# Tuning a helical minibinder against a DUF1905 domain

A tryptophan, with its broad ring and a ring NH that can donate a hydrogen bond, sits in a loop at this site on a DUF1905 domain-containing protein from Bacteroidota. Nearby strands carry hydrophobic side chains and an arginine. All structures and outcomes here are computed, with each effect judged by comparing predicted interfaces, and nothing is measured.

Target sequence: MKKEVSVILKTRLQKFDRHGEKTGWTYIEIPADLTQQLLPGNKKMFRVKGRIDEHKIAGVFLLPMGDGSFILPVNAAMRKGIHKKEGAMVEVVLQPDAKKYELNRELMECLQEEEEALAYFRSLVPSHQNYFSKWVDAAKTDATKAQRIARTIYALQHKWDYGRMMWFYKKR

Starting 65-residue binder: NITLFEFVRNLGKYAFKVMPPPLRARFKRAMKDGDVEALEKALDAFMEWAESNPDFEELLEEYFQ

The predicted pose of the binder on its target:
Amino acid sequence: MKKEVSVILKTRLQKFDRHGEKTGWTYIEIPADLTQQLLPGNKKMFRVKGRIDEHKIAGVFLLPMGDGSFILPVNAAMRKGIHKKEGAMVEVVLQPDAKKYELNRELMECLQEEEEALAYFRSLVPSHQNYFSKWVDAAKTDATKAQRIARTIYALQHKWDYGRMMWFYKKR
Amino acid sequence: NITLFEFVRNLGKYAFKVMPPPLRARFKRAMKDGDVEALEKALDAFMEWAESNPDFEELLEEYFQ
């Protein structure tokens, strides 16, 4: 198992510039040498965890700038947590956050009892499996969750993908 | 400092292919119109989608096989 790498930097919060305009988007630039320590050889956006000052972050993306450096977007929640704005110095500690999405447990428990639907579900690429599972996760009540599980199983029994299922139920 | 538009253009070189079509359309329209506020809102929506969506890493891997 590879040892988790952690990087520390002190830098300034920046904002994108457009002909002298200040946007609402704030970011932290992460130099190429530090991003290569986090995930050697990688040029695509990837998840990190750690902190900005005392504000903890997890599951957030570094975005590539195209020149080997990356940025960490500083969203509204982060700005609220650190109470700082463009130009302020922050201390940033980052580690890779390789945590994979786990399929909804209740959905998978129900699918175990539906042999043909489960076989079709497993034949889907992971991203397509996740569409169903994330829809179930998004349910705000147990009744809605149960309904979405039932609709998912019905769709899988008919060998529908997520889009076909959503179309079928959109006006019903 | 790079501009938001330059950043989005670079992001689009790989991310447009894996993001949902409605979101991609929002970016392209905001870029065409030069609408900074719309572009910022589209970026917020993209980051929310990407960070809360476990599919994103799998989509990137599937696309770049």
């Amino acid at each position: 198992m590879k040892k988790e790498v952690s990087v520390i930097l002190k830098t300034r919060l920046q904002k994108f510039d457009r002909h002298g305009e200040k946007t609402g988007w704030t970011y932290i630039e992460i130099p190429a040498d530090l991003t290569q320590q986090l995930l050697p050889g990688n040029k695509k956006m990837f998840r990190v965890k750690g902190r900005i000052d005392e504000h903890k972050i997890a599951g957030v993306f570094l975005l590539p700038m195209g020149d080997g450096s990356f940025i960490l977007p500083v969203n509204a929640a982060m700005r609220k947590g650190i109470h700082k704005k463009e130009g302020a110095m922050v201390e940033v500690v980052l580690q890779p956050d390789a945590k994979k999405y786990e399929l909804n447990r209740e959905l998978m428990e129900c699918l175990q009892e539906e042999e043909e639907a489960l076989a079709y579900f497993r034949s889907l690429v992971p991203s397509h499996q996740n569409y169903f599972s994330k829809w179930v996760d998004a349910a705000k009540t147990d009744a809605t969750k149960a309904q979405r599980i039932a609709r998912t199983i019905y769709a899988l029994q008919h060998k529908w993908d997520y889009g076909r299922m959503m179309w079928f139920y959109k006006k019903r | 400092n790079i501009t938001l538009f330059e950043f989005v253009r670079n992001l689009g070189k790989y991310a447009f292919k894996v993001m949902p079509p409605p979101l991609r359309a929002r970016f392209k329209r905001a870029m065409k119109d030069g609408d900074v506020e719309a572009l910022e809102k589209a970026l917020d929506a993209f980051m929310e989608w990407a960070e809360s969506n476990p599919d994103f890493e799998e989509l990137l891997e599937e696309y770049f096989q």

Each variant is compared with the parent, meaning the best design so far.

## Helix 3 and its adjoining loop

Here's the takeaway for binder Asp44 to Glu: predicted binding holds steady. The aspartate hydrogen-bonds to target Trp25, whereas the longer glutamate only grazes it. That bond may be dispensable, or new contacts elsewhere may compensate. The parent keeps Asp44.

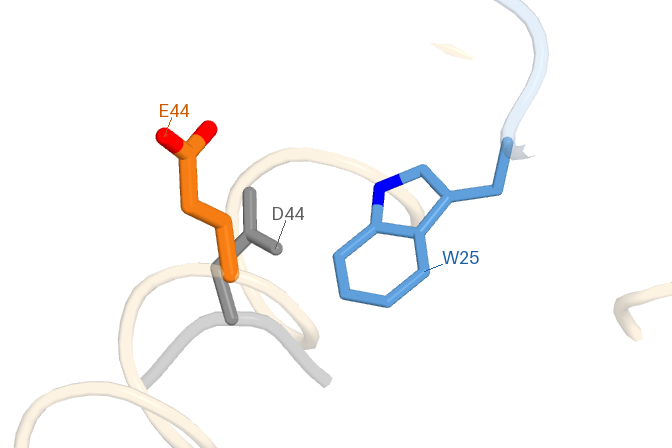
Asp44 to Glu beside target Trp25, with the old side chain gray, the new one orange and target residues blue. Here and below, any dashes link polar atoms that lie close in one sampled model; the text counts only contacts that most of the models share.

Following binder Trp49 to Tyr, the complex shows improved binding in the model. Neither ring makes steady contact with the target, so the contacts don't explain the gain. An indirect effect on the binder's own helix packing is possible. Tyr49 is carried forward.

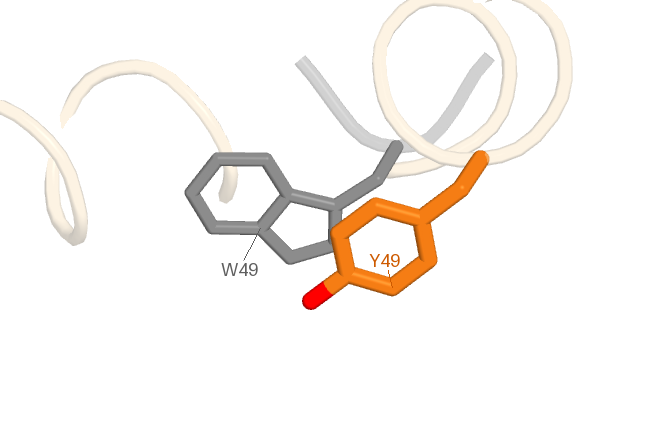
Trp49 to Tyr, with no target residue close enough to draw.

Binder Leu43 to Val, when placed in the parent, shifts predicted binding sharply for the worse. Leucine packs against target Trp25, and with valine the model cannot place the binder confidently. Valine is shorter and branches close to the backbone, so it probably fits the ring poorly, and it also favors helices less. Leu43 stays.

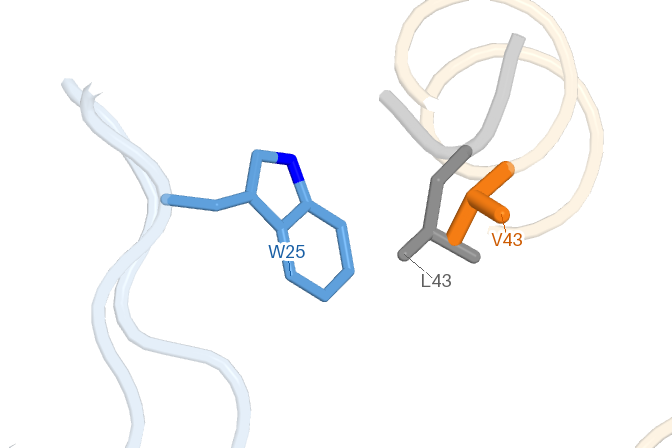
Leu43 to Val next to target Trp25.

Following binder Glu51 to Ile and Pro54 to Met, this variant is expected to bind far less tightly. Glu51 lies against target Val60 and Phe61, hydrogen-bonds to the Phe61 backbone, and uses its own backbone to bond to target Arg47. Isoleucine keeps only the Val60 contact. In the binder loop, methionine reaches target Lys99, where proline only brushed target Arg47. Lost hydrogen bonds or a looser loop could each be responsible, and neither replacement is kept.

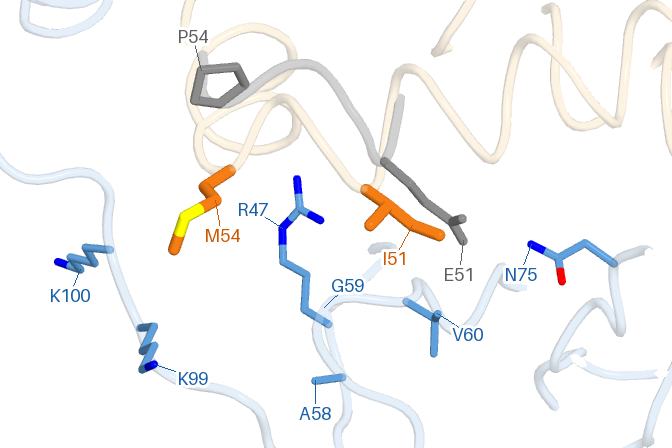
Glu51 to Ile and Pro54 to Met, with target Arg47, Val60 and Lys99 among the residues drawn.

## Helix 1 and the ends of the chain

With binder Phe7 to Met and Asn10 to Arg introduced, computed affinity falls steeply. Phe7 sits among target Phe16, Leu63, Met65 and Ile71. Methionine trades the Met65 contact for target Pro73, while Arg10 packs against Met65 and bonds to its backbone, which asparagine hardly touched. Despite these additions, binder Met47 and Glu51 lose contacts. A rigid ring may fill this hydrophobic patch better than a flexible chain, but the replacements are not tested separately. Both are dropped.

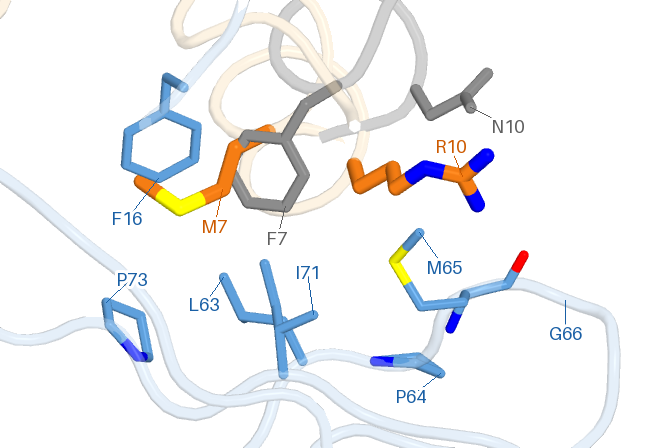
Phe7 to Met and Asn10 to Arg near target Phe16, Leu63, Met65, Ile71 and Pro73.

The takeaway for binder Phe64 to Tyr is that predicted binding improves. Tyrosine still packs against target Lys44 and adds a hydrogen bond to it. That bond comes from the binder's backbone, so any help from the new hydroxyl is probably indirect. Binder Tyr14 also shifts from target Met45 toward target Lys43 and Gly66. Tyr64 joins the parent.

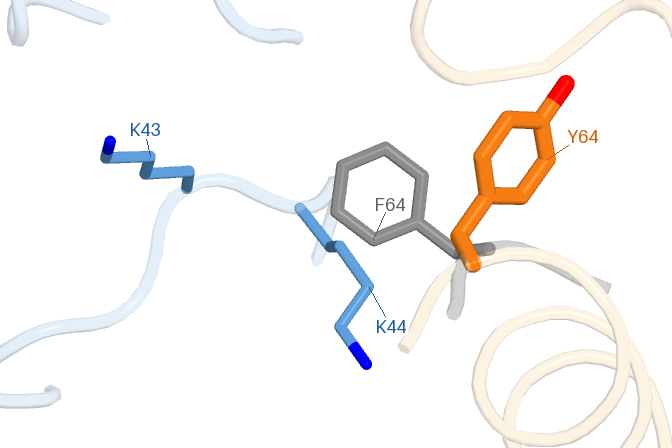
Phe64 to Tyr beside target Lys43 and Lys44.

Following binder Ile2 to Met and Glu58 to Gln, the modelled complex shows stronger binding. Met2 keeps the backbone-to-backbone hydrogen bond with target Asp17 and the packing against target Met65, but lets go of target Phe16. In helix 4, Gln58 keeps a hydrogen bond to target Asn130, gives up the salt bridge to target Lys134 and rests against target Pro126.

Binder Asn53 now bonds to that lysine, and binder Pro54 and Asp55 pick up target Tyr101. A better-seated loop may explain the gain, though neither replacement can be credited alone. Both are carried forward.

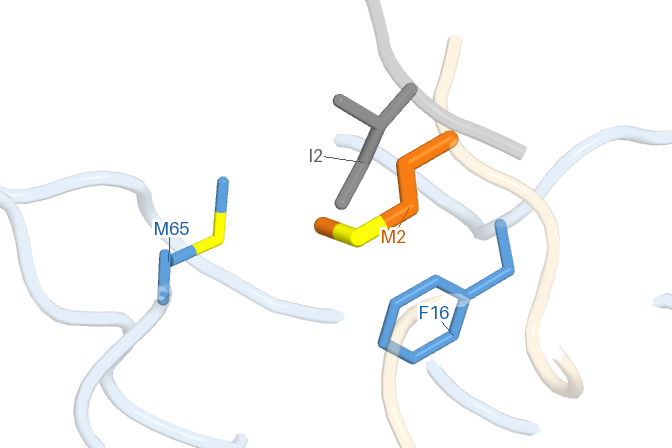
Ile2 to Met near target Phe16 and Met65.

## Along helices 3 and 4

Binder Asp44 to Asn, placed in this parent, shifts predicted binding unfavorably. Both side chains hydrogen-bond to target Trp25, so the contacts offer no explanation. Since glutamate was tolerated without that bond, negative charge may matter more here than the bond itself. Asp44 is retained.

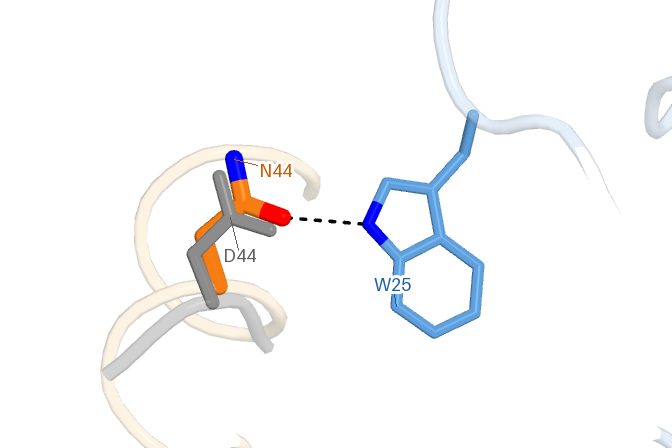
Asp44 to Asn beside target Trp25.

Following binder Leu59 to Phe, the variant is predicted to bind much less tightly. Either residue only skims target Ser127, but binder Pro54 and Asp55 lose target Lys134, and binder Tyr64 loses its bond to target Lys44. The bulkier ring may displace helix 4 and the loops on both sides. The parent keeps leucine.

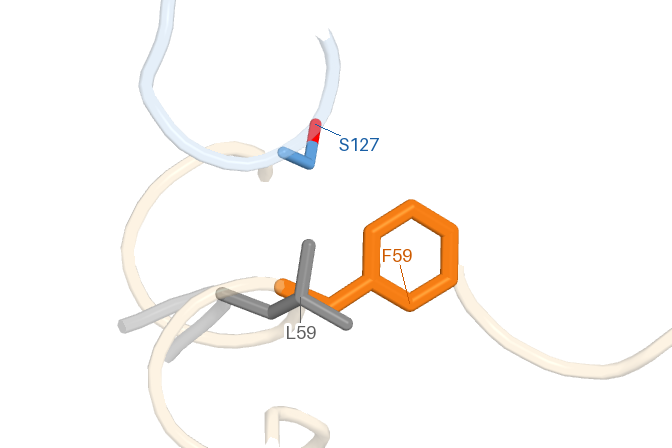
Leu59 to Phe near target Ser127.

With binder Met47 to Ile introduced, modelled affinity stays about level. Isoleucine packs against the same target residues as methionine: Trp25, Leu63 and Pro73. This patch seems to accept either shape of medium-sized hydrophobic side chain. With no clear gain, Met47 stays.

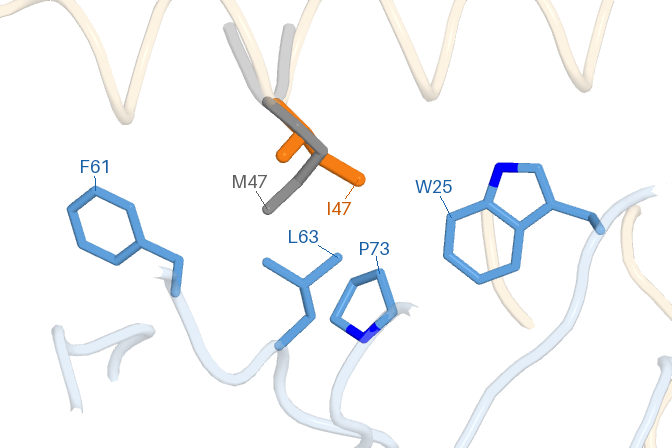
Met47 to Ile among target Trp25, Phe61, Leu63 and Pro73.

Here's the takeaway for binder Glu57 to Lys: predicted binding deteriorates badly. Glutamate forms a salt bridge with target Arg47 and lies against target Phe61. Lysine makes no steady target contact, and the neighboring binder loop loses contacts with target Tyr101 and Lys134. The likely cause is that reversing the charge turns attraction to the arginine into repulsion. Glu57 remains.

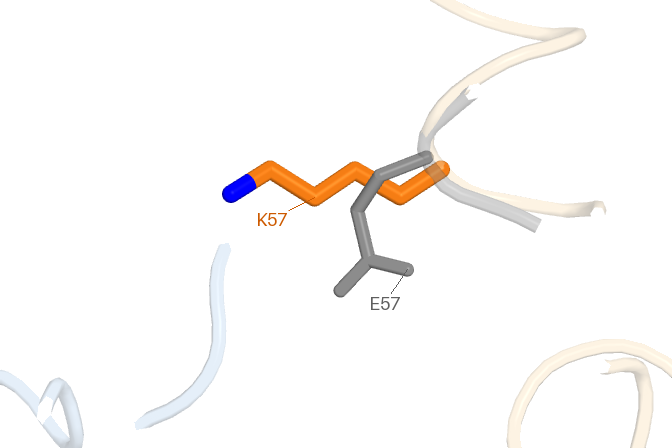
Glu57 to Lys, with the old binder laid onto the new pose and no target residue near enough to draw.

## The edges of the interface

Following binder Leu4 to Phe and Glu40 to Met, the complex shows weaker binding in the model. Position 4 packs against target Phe16 either way. Glu40 hydrogen-bonds to the backbone of target Gly24 and leans on target Trp25, while methionine merely rests against Gly24. Losing that polar attachment is a plausible cause, although the larger ring at position 4 could contribute. Neither replacement is adopted.

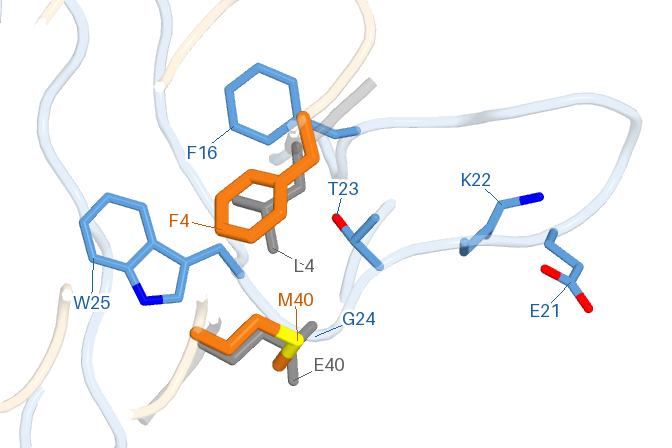
Glu40 to Met and Leu4 to Phe, with target Phe16, Gly24 and Trp25 among the residues drawn.

Binder Glu61 to Pro, when placed in the parent, moves computed binding in the unfavorable direction. Glutamate has only a glancing contact with target Lys44, and proline gains a backbone hydrogen bond to it. However, binder Asn53 and Pro54 lose target Lys134, and Pro54 also loses target Tyr101. Proline lacks the backbone NH that a helix uses, so it may distort helix 4. Glu61 is kept.

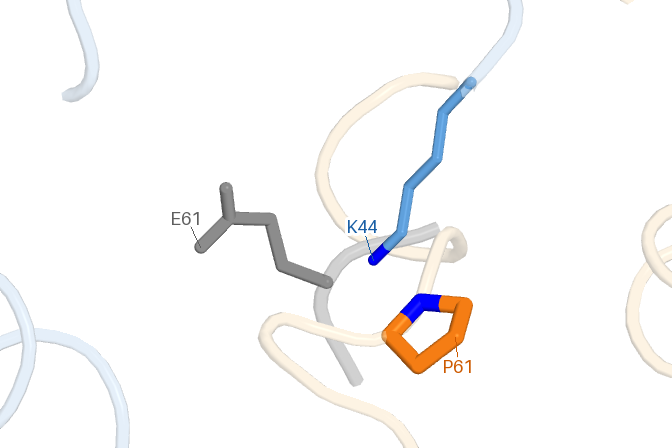
Glu61 to Pro beside target Lys44, with the old binder laid onto the new pose.

## The Trp25 patch and the binder's N-terminus

Following binder Leu43 to Gly, the variant is expected to bind far more weakly. No reliable pose emerges. Glycine removes the side chain that meets target Trp25 and tends to destabilize helices. As with valine, both lost packing and a weakened helix 3 fit the result. The leucine stays.

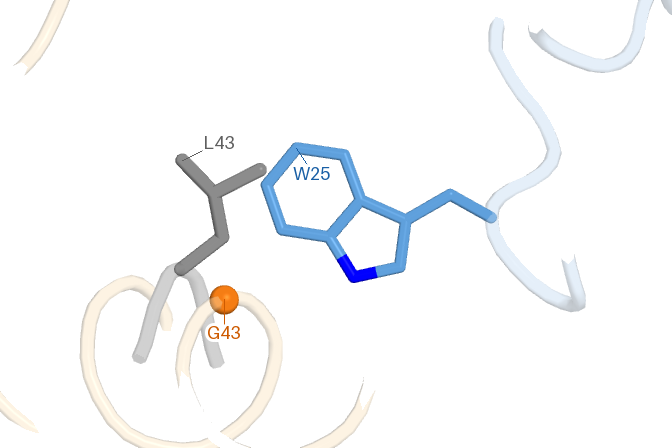
Leu43 to Gly next to target Trp25.

With binder Asn10 to Glu and Met47 to Ile introduced, predicted affinity is essentially unchanged. In this parent, Asn10 hydrogen-bonds to the backbone of target Met65, and glutamate replaces that bond with packing. Ile47 again preserves contact with target Trp25, Leu63 and Pro73. Because isoleucine was neutral alone, Glu10 appears tolerated too. Neither is carried forward.

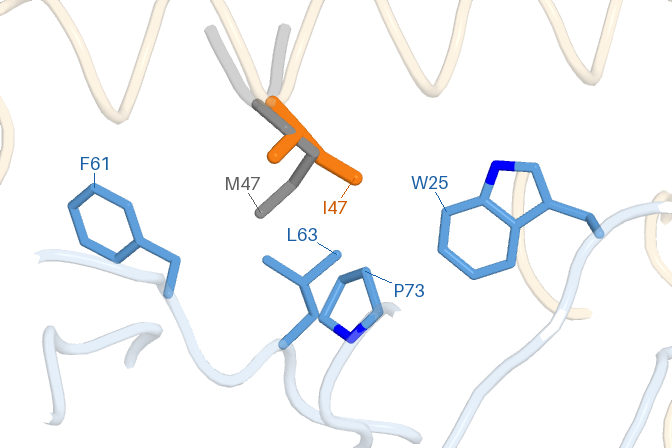
Met47 to Ile surrounded by target Trp25, Phe61, Leu63 and Pro73.

The takeaway for binder Asn1 to Ala with Leu43 to Tyr is a severe drop in predicted binding. Asn1 scarcely touches target Asp17 in the parent, while Leu43 packs against target Trp25. The variant's pose is too uncertain to read contacts from. Given the other results at position 43, a tyrosine too bulky for that spot is the likelier cause, though it is not isolated. Both replacements are dropped.

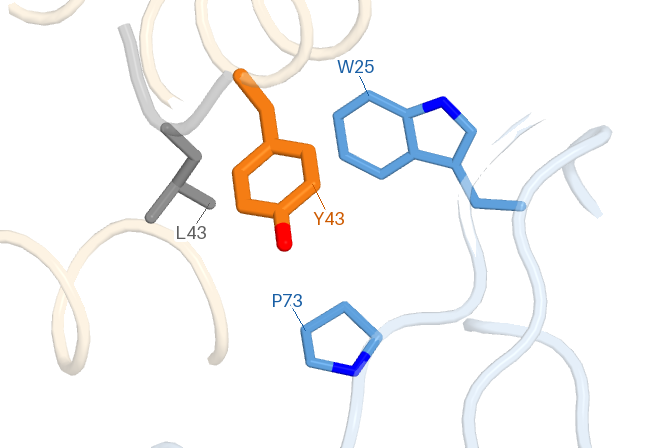
Leu43 to Tyr near target Trp25 and Pro73.

Following binder Asn1 to Gln, the modelled complex shows about the same binding. The longer amide reaches the backbone of target Lys15 with a hydrogen bond and packs against target Asp17, which asparagine only brushed. Contacts at a mobile chain end may simply be worth little. The parent keeps Asn1.

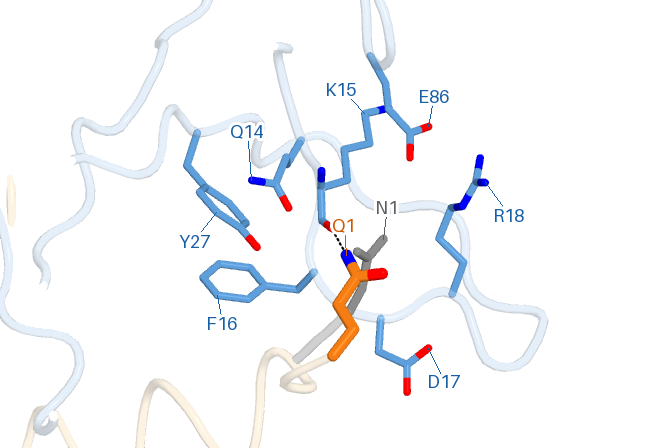
Asn1 to Gln, with target Lys15, Phe16 and Asp17 among the residues drawn.

Binder Leu4 to Trp and Leu43 to Arg, placed together in the parent, shift predicted binding strongly for the worse. The leucines pack against target Phe16 and Trp25, respectively, and without them the model settles on no trustworthy pose. Arginine puts a charge into a hydrophobic contact, and tryptophan may crowd position 4. The effects cannot be separated, and neither replacement is kept.

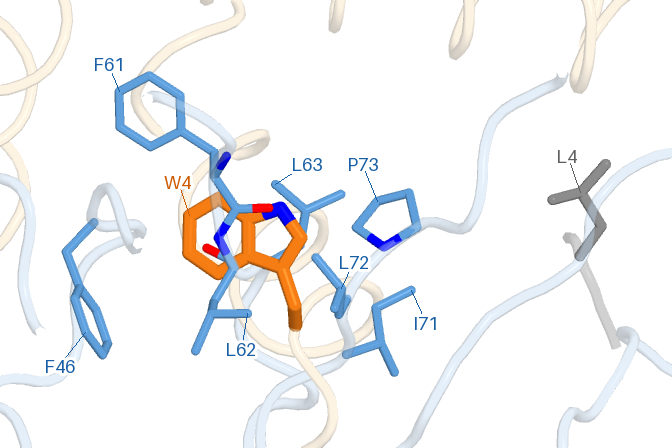
Leu4 to Trp, with the variant laid onto the parent's pose and target Phe61, Leu63, Ile71 and Pro73 among the residues drawn.

## What this target wants from a binder

The best design overall combines Ile2 to Met, Trp49 to Tyr, Glu58 to Gln and Phe64 to Tyr. It is predicted to bind far better than the starting design, with a confidently modelled interface.

Final sequence: NMTLFEFVRNLGKYAFKVMPPPLRARFKRAMKDGDVEALEKALDAFMEYAESNPDFEQLLEEYYQ

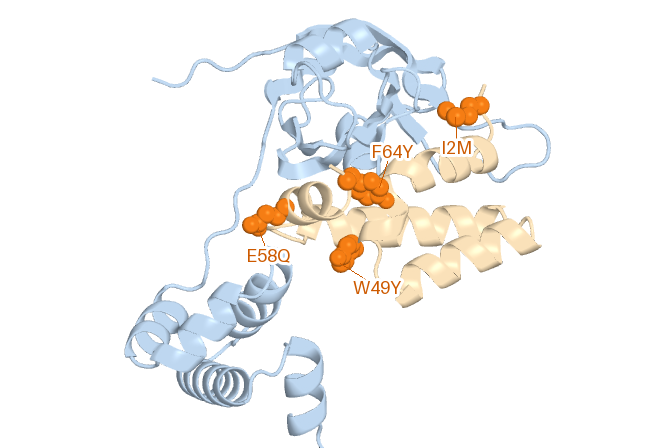
The final complex, with the target pale blue, the binder pale orange and side chains that differ from the start as orange spheres.

The predictions favor a closely fitted hydrophobic center. Binder Leu43 against target Trp25 looks especially demanding, since every variant that replaces it loses a confident pose. Binder position 47 accepts methionine or isoleucine against target Trp25, Leu63 and Pro73. Binder Phe7 and Leu4 are worth keeping against target Phe16, although that evidence comes from paired replacements.

Around this center, the predictions favor acidic side chains on the binder: Glu57 facing target Arg47, and aspartate or glutamate at position 44. Binder Glu40 and Glu51 bond to the target backbone, and the paired variants that make either one hydrophobic fare worse. The modelled gains come from conservative replacements outside the center: tyrosine at binder positions 49 and 64, and Met2 together with Gln58.

The predictions argue against shrinking Leu43, and probably against enlarging or charging it. They also disfavor a positive charge at binder position 57, a neutral amide at 44, phenylalanine at 59 and proline at 61. Those helix 4 replacements all cost the preceding binder loop contacts with target Lys134, so check the whole interface before counting a new local contact as a gain.